Student: A phenylalanine on a strand, beside a largely hydrophobic helix face, marks this site on an HTH crp-type domain-containing protein from Eubacterium.

The target sequence is: MHLQYYFGDDFKQFEEYLSSIEHTVFECKKDTPLSGVGAPLDKEYYVLEGMIRTSFIHESGHIKAFAFYGPYTFAPLYYPGDYKIESSLIFTADTDLKALAFDRKLLGRYLNKNPELNQAMYDAYMRLVVLLIEDNINQLFSTGLEKISHFLYSAVTNSNNPVVLISQDDLANFVGMNRANVAKYLKQLREEKIIETARNRIIVKNIKKLQEYSQYTG

The starting minibinder is: KKKIKKKLSNKEAKKEIKKYLKKALKYAEKHGNPQLEDAIKLLLILVDSDFDFSGFDFSGFDLDMDPDDPTFEQNVVQFMIHLLFFILIQQIAQ

Folding the sequences together gives this model.
């Protein structure tokens, strides 16, 4: 997975102020861990040079890179409470890195004294919220449409019959999605005249277009 | 797979999450914040999906915070991010 989320330049106008409050200059090599699984997140890094990579780690040991933080932004974004999810987040130098490191509690006190900086932090959080929502909706929608289209395409090509004898409930079970989402994707395919639906059957009308939807990008 | 000690069931966790988000939605409507309002509405749709919320951690959040508290909106946004990361982690566990 390449860059899905990139954050940079969000706090550049505050750099002089940030340099004037208590911090340390932090430098490290590419791939240096900045935090690990289970470690409390007690530092905030304002990136000067390089990039920080944020990854999620699942209990199975799977790791997925999620977000990248370039110069003139904070990684992580400040939160005044404790995130439980912090035990699943890994922050790693994606490049050789130079940053200002702030004690998290101390930075919080300075945010309370600087309304413009606090507002910039809120705006960055809202951008993150929007991006996360869009990603979740796009994955849900695209994955569901791909699964349904692949199922129908495979059924037609394996049987040499454009009629797929299946109920919408059984289709939902086979592709692993709820019935409301199945109905939504079938409605889309119907409106594009790719399929027709009838009781306990789906009739494929445009197999070429269905094949296009059935192909995943990987 | 190893089961984690249960605190709330999926149904109970969804109920608490939806309760807080609906409180936040009322706040966003009252204060004329259509961007936040739209984000909360979409997140309510995601919470109604087939994700399992029984492992969701509510610690660190005051779900009973007074909407008139000057930090309320910031805490809502932070809760929304926490919730969205939780959903994303489940997709990664796939």
């Amino acid at each position: 997975m390449h860059l899905q989320y990139y954050f940079g330049d969000d706090f550049k106008q505050f750099e002089e102020y940030l340099s004037s409050i208590e911090h340390t200059v932090f430098e490290c090599k590419k791939d240096t861990p900045l935090s690990g699984v289970g470690a409390p997140l007690d530092k905030e890094y304002y990136v000067l040079e390089g990039m920080i990579r944020t990854s999620f780690i699942h209990e199975s040991g799977h790791i997925k890179a999620f977000a990248f933080y370039g110069p003139y932004t904070f990684a992580p974004l400040y939160y005044p409470g404790d995130y439980k999810i912090e035990s699943s987040l890994i922050f790693t130098a994606d490049t050789d890195l130079k940053a200002l490191a702030f004690d998290r509690k101390l930075l919080g006190r300075y945010l309370n004294k600087n309304p413009e900086l606090n507002q910039a932090m809120y705006d960055a959080y809202m951008r993150l919220v929007v991006l996360l929502i869009e990603d979740n909706i796009n994955q849900l929608f695209s994955t569901g449409l791909e699964k349904i289209s692949h199922f129908l395409y495979s059924a037609v090509t394996n049987s040499n019959n454009p009629v797929v004898l299946i109920s919408q409930d059984d289709l939902a079970n086979f592709v692993g999605m709820n019935r409301a989402n199945v109905a939504k994707y079938l409605k889309q395919l119907r409106e594009e005249k790719i399929i027709e639906t009838a009781r306990n059957r789906i009739i494929v009308k445009n197999i070429k277009k269905l094949q296009e939807y059935s192909q995943y990008t990987g | 797979k190893k089961k984690i000690k249960k605190k709330l069931s999926n149904k109970e966790a969804k109920k608490e999450i939806k309760k807080y988000l609906k409180k936040a939605l009322k706040y966003a409507e009252k204060h004329g914040n259509p961007q936040l309002e739209d984000a909360i509405k979409l997140l309510l749709i995601l919470v109604d999906s087939d994700f399992d919320f029984s492992g969701f951690d509510f610690s660190g959040f005051d779900l009973d915070m007074d909407p008139d508290d000057p930090t309320f909106e910031q805490n809502v946004v932070q809760f929304m991010i926490h919730l969205l990361f939780f959903i994303l982690i489940q997709q990664i566990a796939q």

Tutor: That is the target's Phe56. The binder's third helix covers it and the helix face, helped by the second helix. All structures and binding effects here are a model's presumably reasonable guesses, not measurements. Each trial is compared with the baseline, the best design so far.

Student: Leu84, on the binder's third helix, rests against target Val129, Leu132 and Ile133. Should L84V worry me?

Tutor: No, predicted binding is about the same, and the baseline stays. Valine loses Val129 but keeps the other two, which apparently suffices.

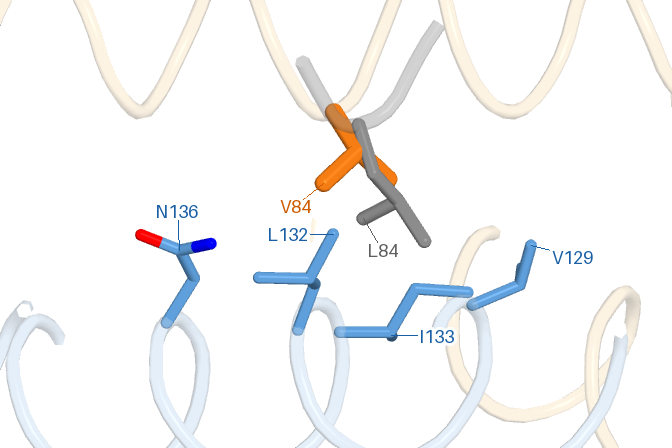
L84V near target Val129, Leu132 and Ile133, with the old side chain gray, the new one orange and target residues blue. Each close-up shows one of several predicted models, with close polar atoms joined by dashes; only those that persist from model to model count as bonds in the text.

Student: Further along, Ile92 touches target Phe56 and Lys64. Does I92E improve recognition?

Tutor: No, predicted recognition worsens. Glutamate forms a salt bridge with Lys64 and meets target His58, but leaves Phe56. The charge pair probably cannot repay the lost hydrophobic contact.

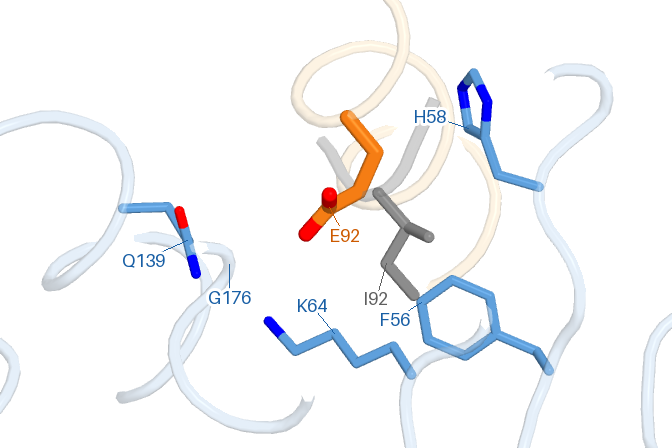
I92E with target Phe56, His58 and Lys64.

Student: Binder Gln91 hydrogen-bonds to target Asn136 and lies against Gln139. Does Q91A enhance binding?

Tutor: No, it is essentially unaltered in the model. Alanine loses the bond and only grazes Gln139, so those polar contacts may add little.

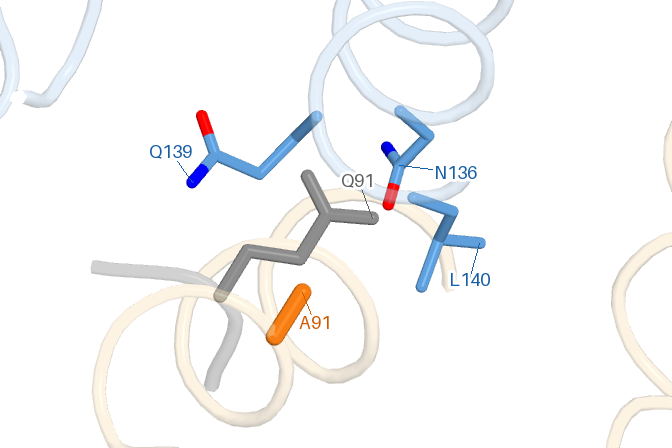
Q91A with target Asn136, Gln139 and Leu140.

Student: On the third helix, Glu73 hydrogen-bonds to target Tyr122, Ile92 meets Phe56 and Lys64, and Ala93 meets His58. Would I regret ordering E73L/I92H/A93E?

Tutor: Probably, as predicted binding gets worse. The binder cannot be placed reliably, so contacts cannot tell us which swap is responsible.

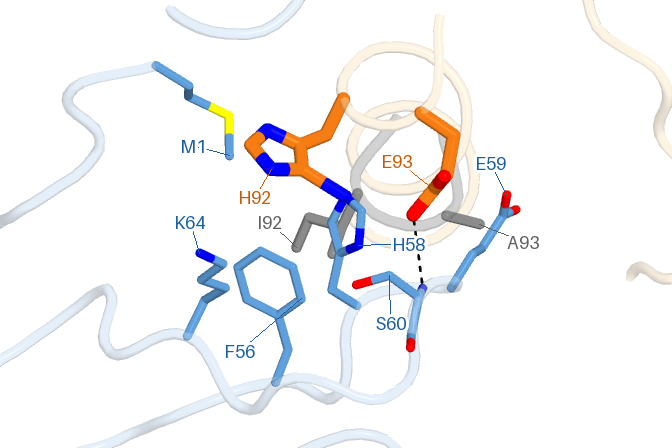
I92H and A93E with target Phe56, His58 and Lys64.

Student: Back to Leu84, against target Val129, Leu132 and Ile133. Is L84E an improvement over the baseline?

Tutor: No, it is a predicted step backward. Glutamate loses Val129, though a backbone hydrogen bond to target Asn136 appears. Valine loses Val129 harmlessly, so the likely cost is putting a charge on a greasy patch.

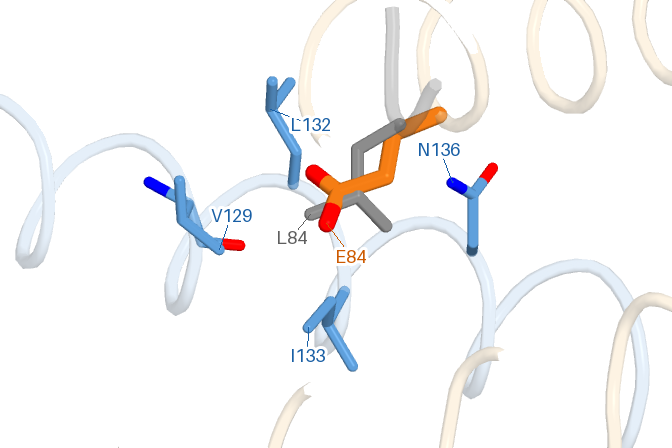
L84E with target Val129, Leu132, Ile133 and Asn136.

Student: Gln74, early in the third helix, only brushes target Pro80, Asn118 and Tyr122. Which way does Q74H push binding?

Tutor: Upward, by prediction, and it joins the baseline. Histidine hydrogen-bonds to Asn118 and settles against target Tyr122 and Tyr125. Its ring plausibly suits these aromatic neighbours.

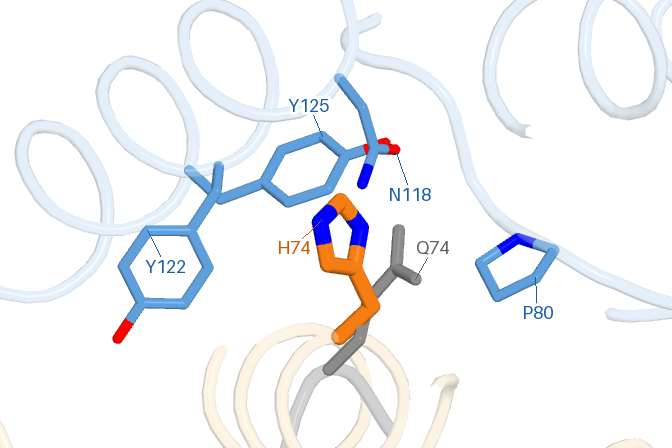
Q74H with target Asn118, Tyr122 and Tyr125.

Student: Second-helix Leu42 touches target Ile133, Glu73 bonds to Tyr122, and Leu84 covers the patch around Leu132. Should I worry about L42R/E73L/L84K?

Tutor: Yes, binding is predicted to worsen greatly, and no reliable arrangement emerges. Charge at binder position 84 is again a suspect, but the swaps cannot be separated.

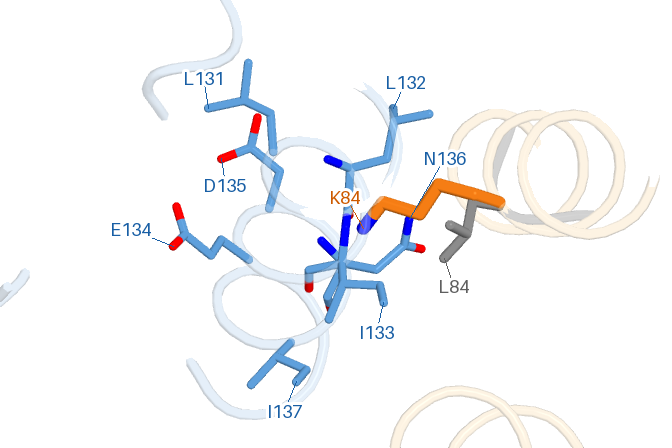
L84K, with the variant laid onto the earlier design's pose, near target Leu132, Ile133 and Asn136.

Student: Binder Val77 sits among target Tyr122, Tyr125 and Met126. Does V77I improve recognition?

Tutor: No, modelled recognition is far worse. Isoleucine keeps those partners, but binder His74 loses Tyr122, and binder Gln91 and Ile92 lose contacts too. Perhaps an extra methyl in a snug space displaces the helix.

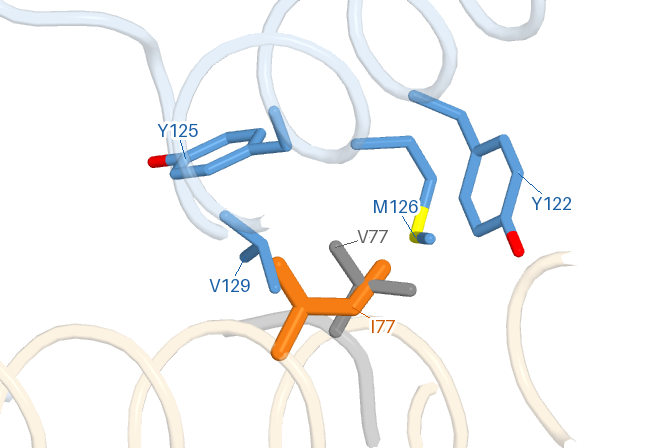
V77I with target Tyr122, Tyr125 and Met126.

Student: Its neighbour Gln78 lies against target Tyr79, Pro80 and Tyr125. Is binding enhanced by Q78R?

Tutor: No, it is predicted to be sharply diminished. Arginine keeps Tyr79 and reaches target Ile85, but abandons Pro80 and Tyr125. A long, charged chain seems to fit poorly among these rings.

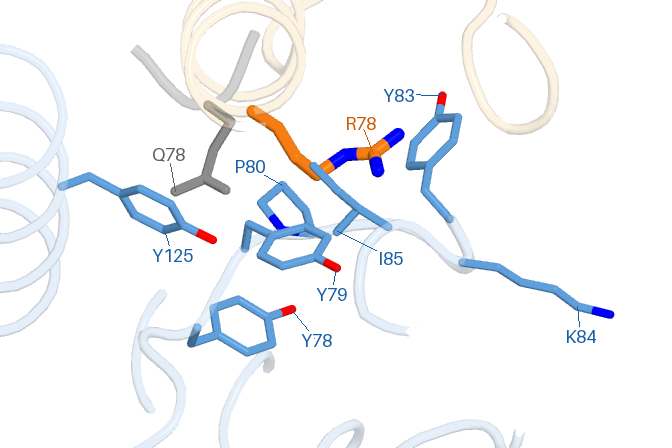
Q78R with target Tyr79, Pro80, Ile85 and Tyr125.

Student: Ser49, in a binder loop, skims target Leu140, while third-helix Met80 and His82 touch target Val129 and Tyr83 respectively. Is S49V/M80V/H82L an order I'd regret?

Tutor: Probably, since computed binding gets worse. Val49 still only skims Leu140, Val80 scarcely reaches Val129, and Leu82 moves to target Ile85. Shortening the methionine may contribute, but no trial isolates it.

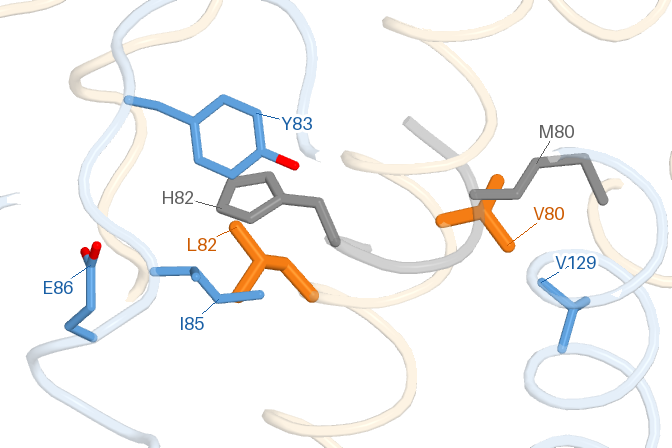
H82L and M80V with target Tyr83, Ile85 and Val129.

Student: Take Gln78 again, beside target Tyr79, Pro80 and Tyr125. Does Q78F beat the baseline?

Tutor: Yes, it is a predicted improvement and is carried forward. Phenylalanine keeps those partners and adds target Tyr83. A nonpolar side chain probably suits this tyrosine-rich pocket better than an amide does.

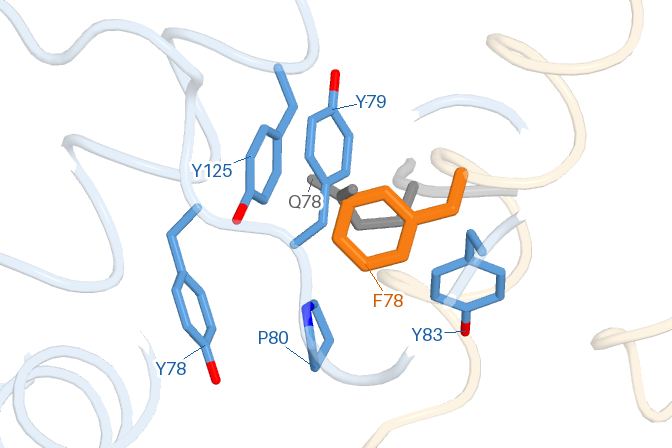
Q78F with target Tyr79, Pro80, Tyr83 and Tyr125.

Student: Binder His74 now leans on target Tyr122 and Tyr125. In which direction does reverting it, H74Q, push binding?

Tutor: Predicted binding stays about level, so histidine remains. Glutamine makes only glancing contact with target Asn118 and Tyr125. Histidine's earlier advantage may matter less with binder Phe78 present.

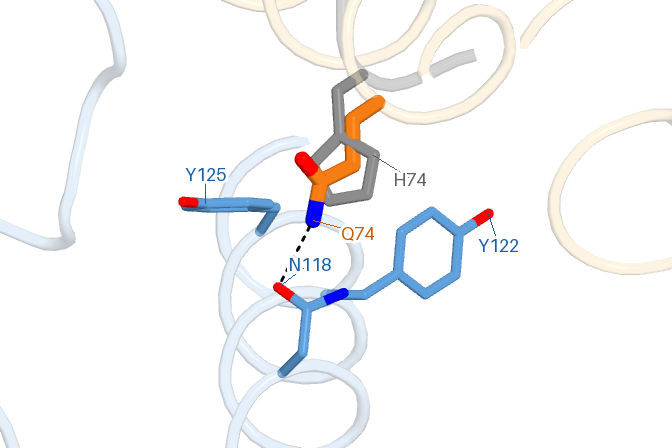
H74Q with target Asn118, Tyr122 and Tyr125.

Student: Asp57, in a binder loop, forms a salt bridge with target Lys84. Is D57E cause for concern?

Tutor: Yes, binding is expected to worsen. Glutamate has the same charge but holds no lasting target contact, perhaps because its extra length misplaces the carboxylate.

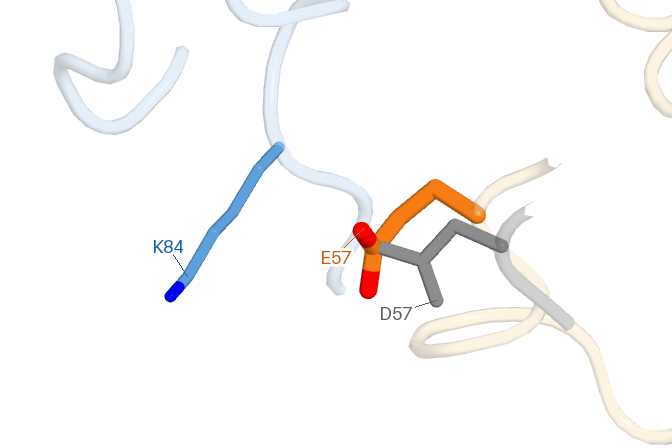
D57E with target Lys84.

Student: Ala39, on the second helix, hardly reaches target Met126, Val129 and Ile133. Does A39F give better recognition?

Tutor: No, predicted recognition falls steeply. The ring contacts all of them plus target Val130, but binder Leu42 loses Ile133 and binder Leu84 loses Val129. The added bulk probably crowds out existing packing.

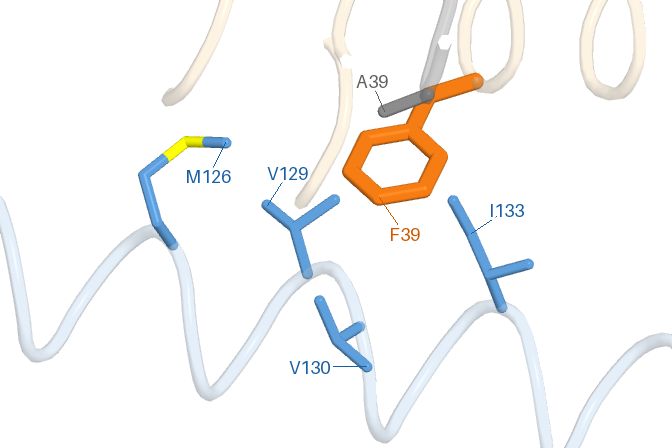
A39F with target Met126, Val129, Val130 and Ile133.

Student: Binder Leu42 touches target Ile133. On the third helix, Phe85 touches target Phe56, Phe66, Ile85 and Leu132, and Ile89 touches target Phe56, His58 and His62. Does L42K/F85K/I89L enhance binding?

Tutor: Yes, greatly in the prediction, and all three enter the baseline. Lys42 keeps Ile133. Lys85 retains only Phe56 of its old partners but hydrogen-bonds to target Ser88, while Leu89 lies across target Phe56, Ile57 and His58. Lysine may work by packing with its carbon stem and offering a polar tip, though no single swap can take the credit.

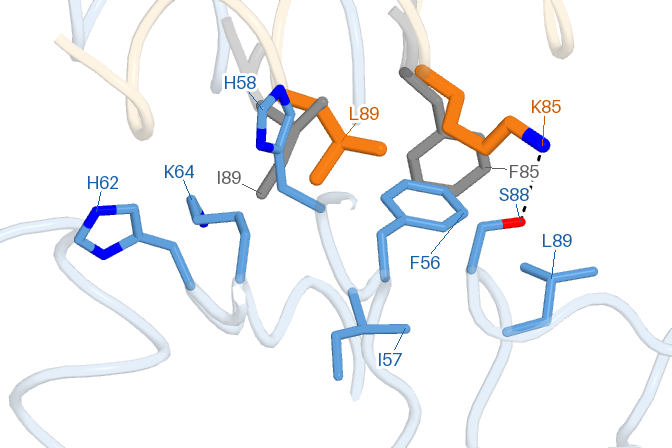
F85K and I89L with target Phe56, Ile57, His58 and Ser88.

Student: Binder Glu73 bonds to target Tyr122, Ile81 rests on target Leu128 and Val129, and Lys85 meets target Phe56 and Ser88. Would I regret E73V/I81Y/K85M?

Tutor: Probably, because predicted binding is far worse. Val73 touches Tyr122 without the bond, Tyr81 hydrogen-bonds to target Glu86 and presses on Tyr125, Leu128 and Leu132, and Met85 turns to target Phe66 and Leu132. The whole binder shifts. The tyrosine's bulk or the lost bonds could be responsible.

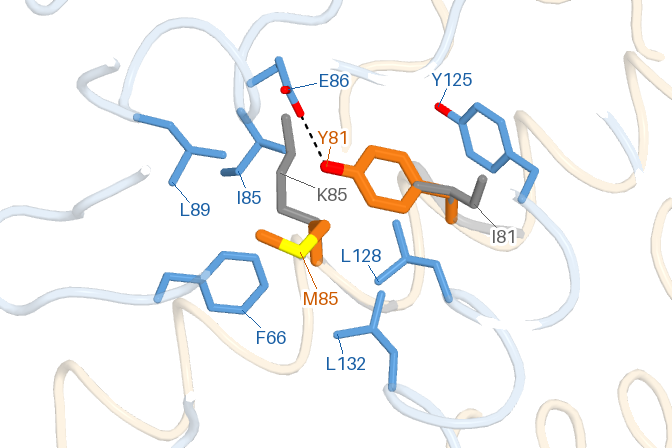
I81Y and K85M, with the old binder laid onto the new pose, near target Phe66, Glu86, Leu128 and Leu132.

Student: Binder Phe78 contacts target Tyr79, Pro80 and Tyr125. Is F78M an improvement?

Tutor: No, it is predicted to be on par, so phenylalanine stays. Methionine keeps both tyrosines and trades Pro80 for target Tyr83, suggesting that nonpolar bulk matters more here than aromaticity.

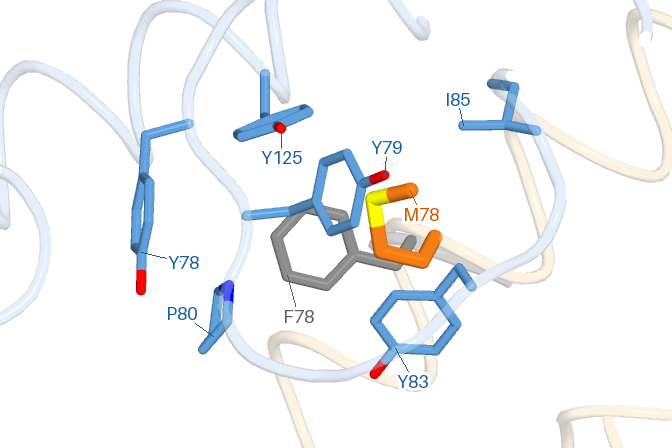
F78M with target Tyr79, Pro80, Tyr83 and Tyr125.

Student: Which design comes out best overall?

Tutor: The one carrying L42K/Q74H/Q78F/F85K/I89L. Its interface is modelled with confidence, and it is predicted to bind far better than the start.

Its sequence is: KKKIKKKLSNKEAKKEIKKYLKKALKYAEKHGNPQLEDAIKKLLILVDSDFDFSGFDFSGFDLDMDPDDPTFEHNVVFFMIHLLKFILLQQIAQ

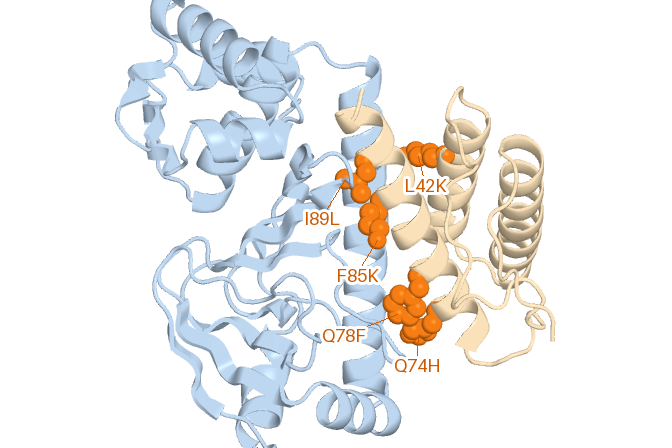
The whole final complex, with the target pale blue, the binder pale orange and side chains that differ from the start as orange spheres.

Student: So what does this target want from a binder?

Tutor: The predictions favor a closely fitted hydrophobic stripe along the target helix from Tyr122 to Ile133. On the binder, that means valine at 77, leucine or valine at 84, and the retained Met80 and Ile81, with phenylalanine or methionine at 78 among the target's tyrosines. Histidine at 74 helps in one setting and seems optional in another.

Around target Phe56, they favor binder Lys85 and Leu89, supported only as a set with Lys42, and isoleucine over glutamate at 92. Aspartate is preferred to glutamate at binder position 57, while the side chain of Gln91 appears dispensable. They disfavor extra bulk at binder positions 39 and 77, arginine at 78 and charge at 84. A new contact seems worth little when it costs the close packing around it.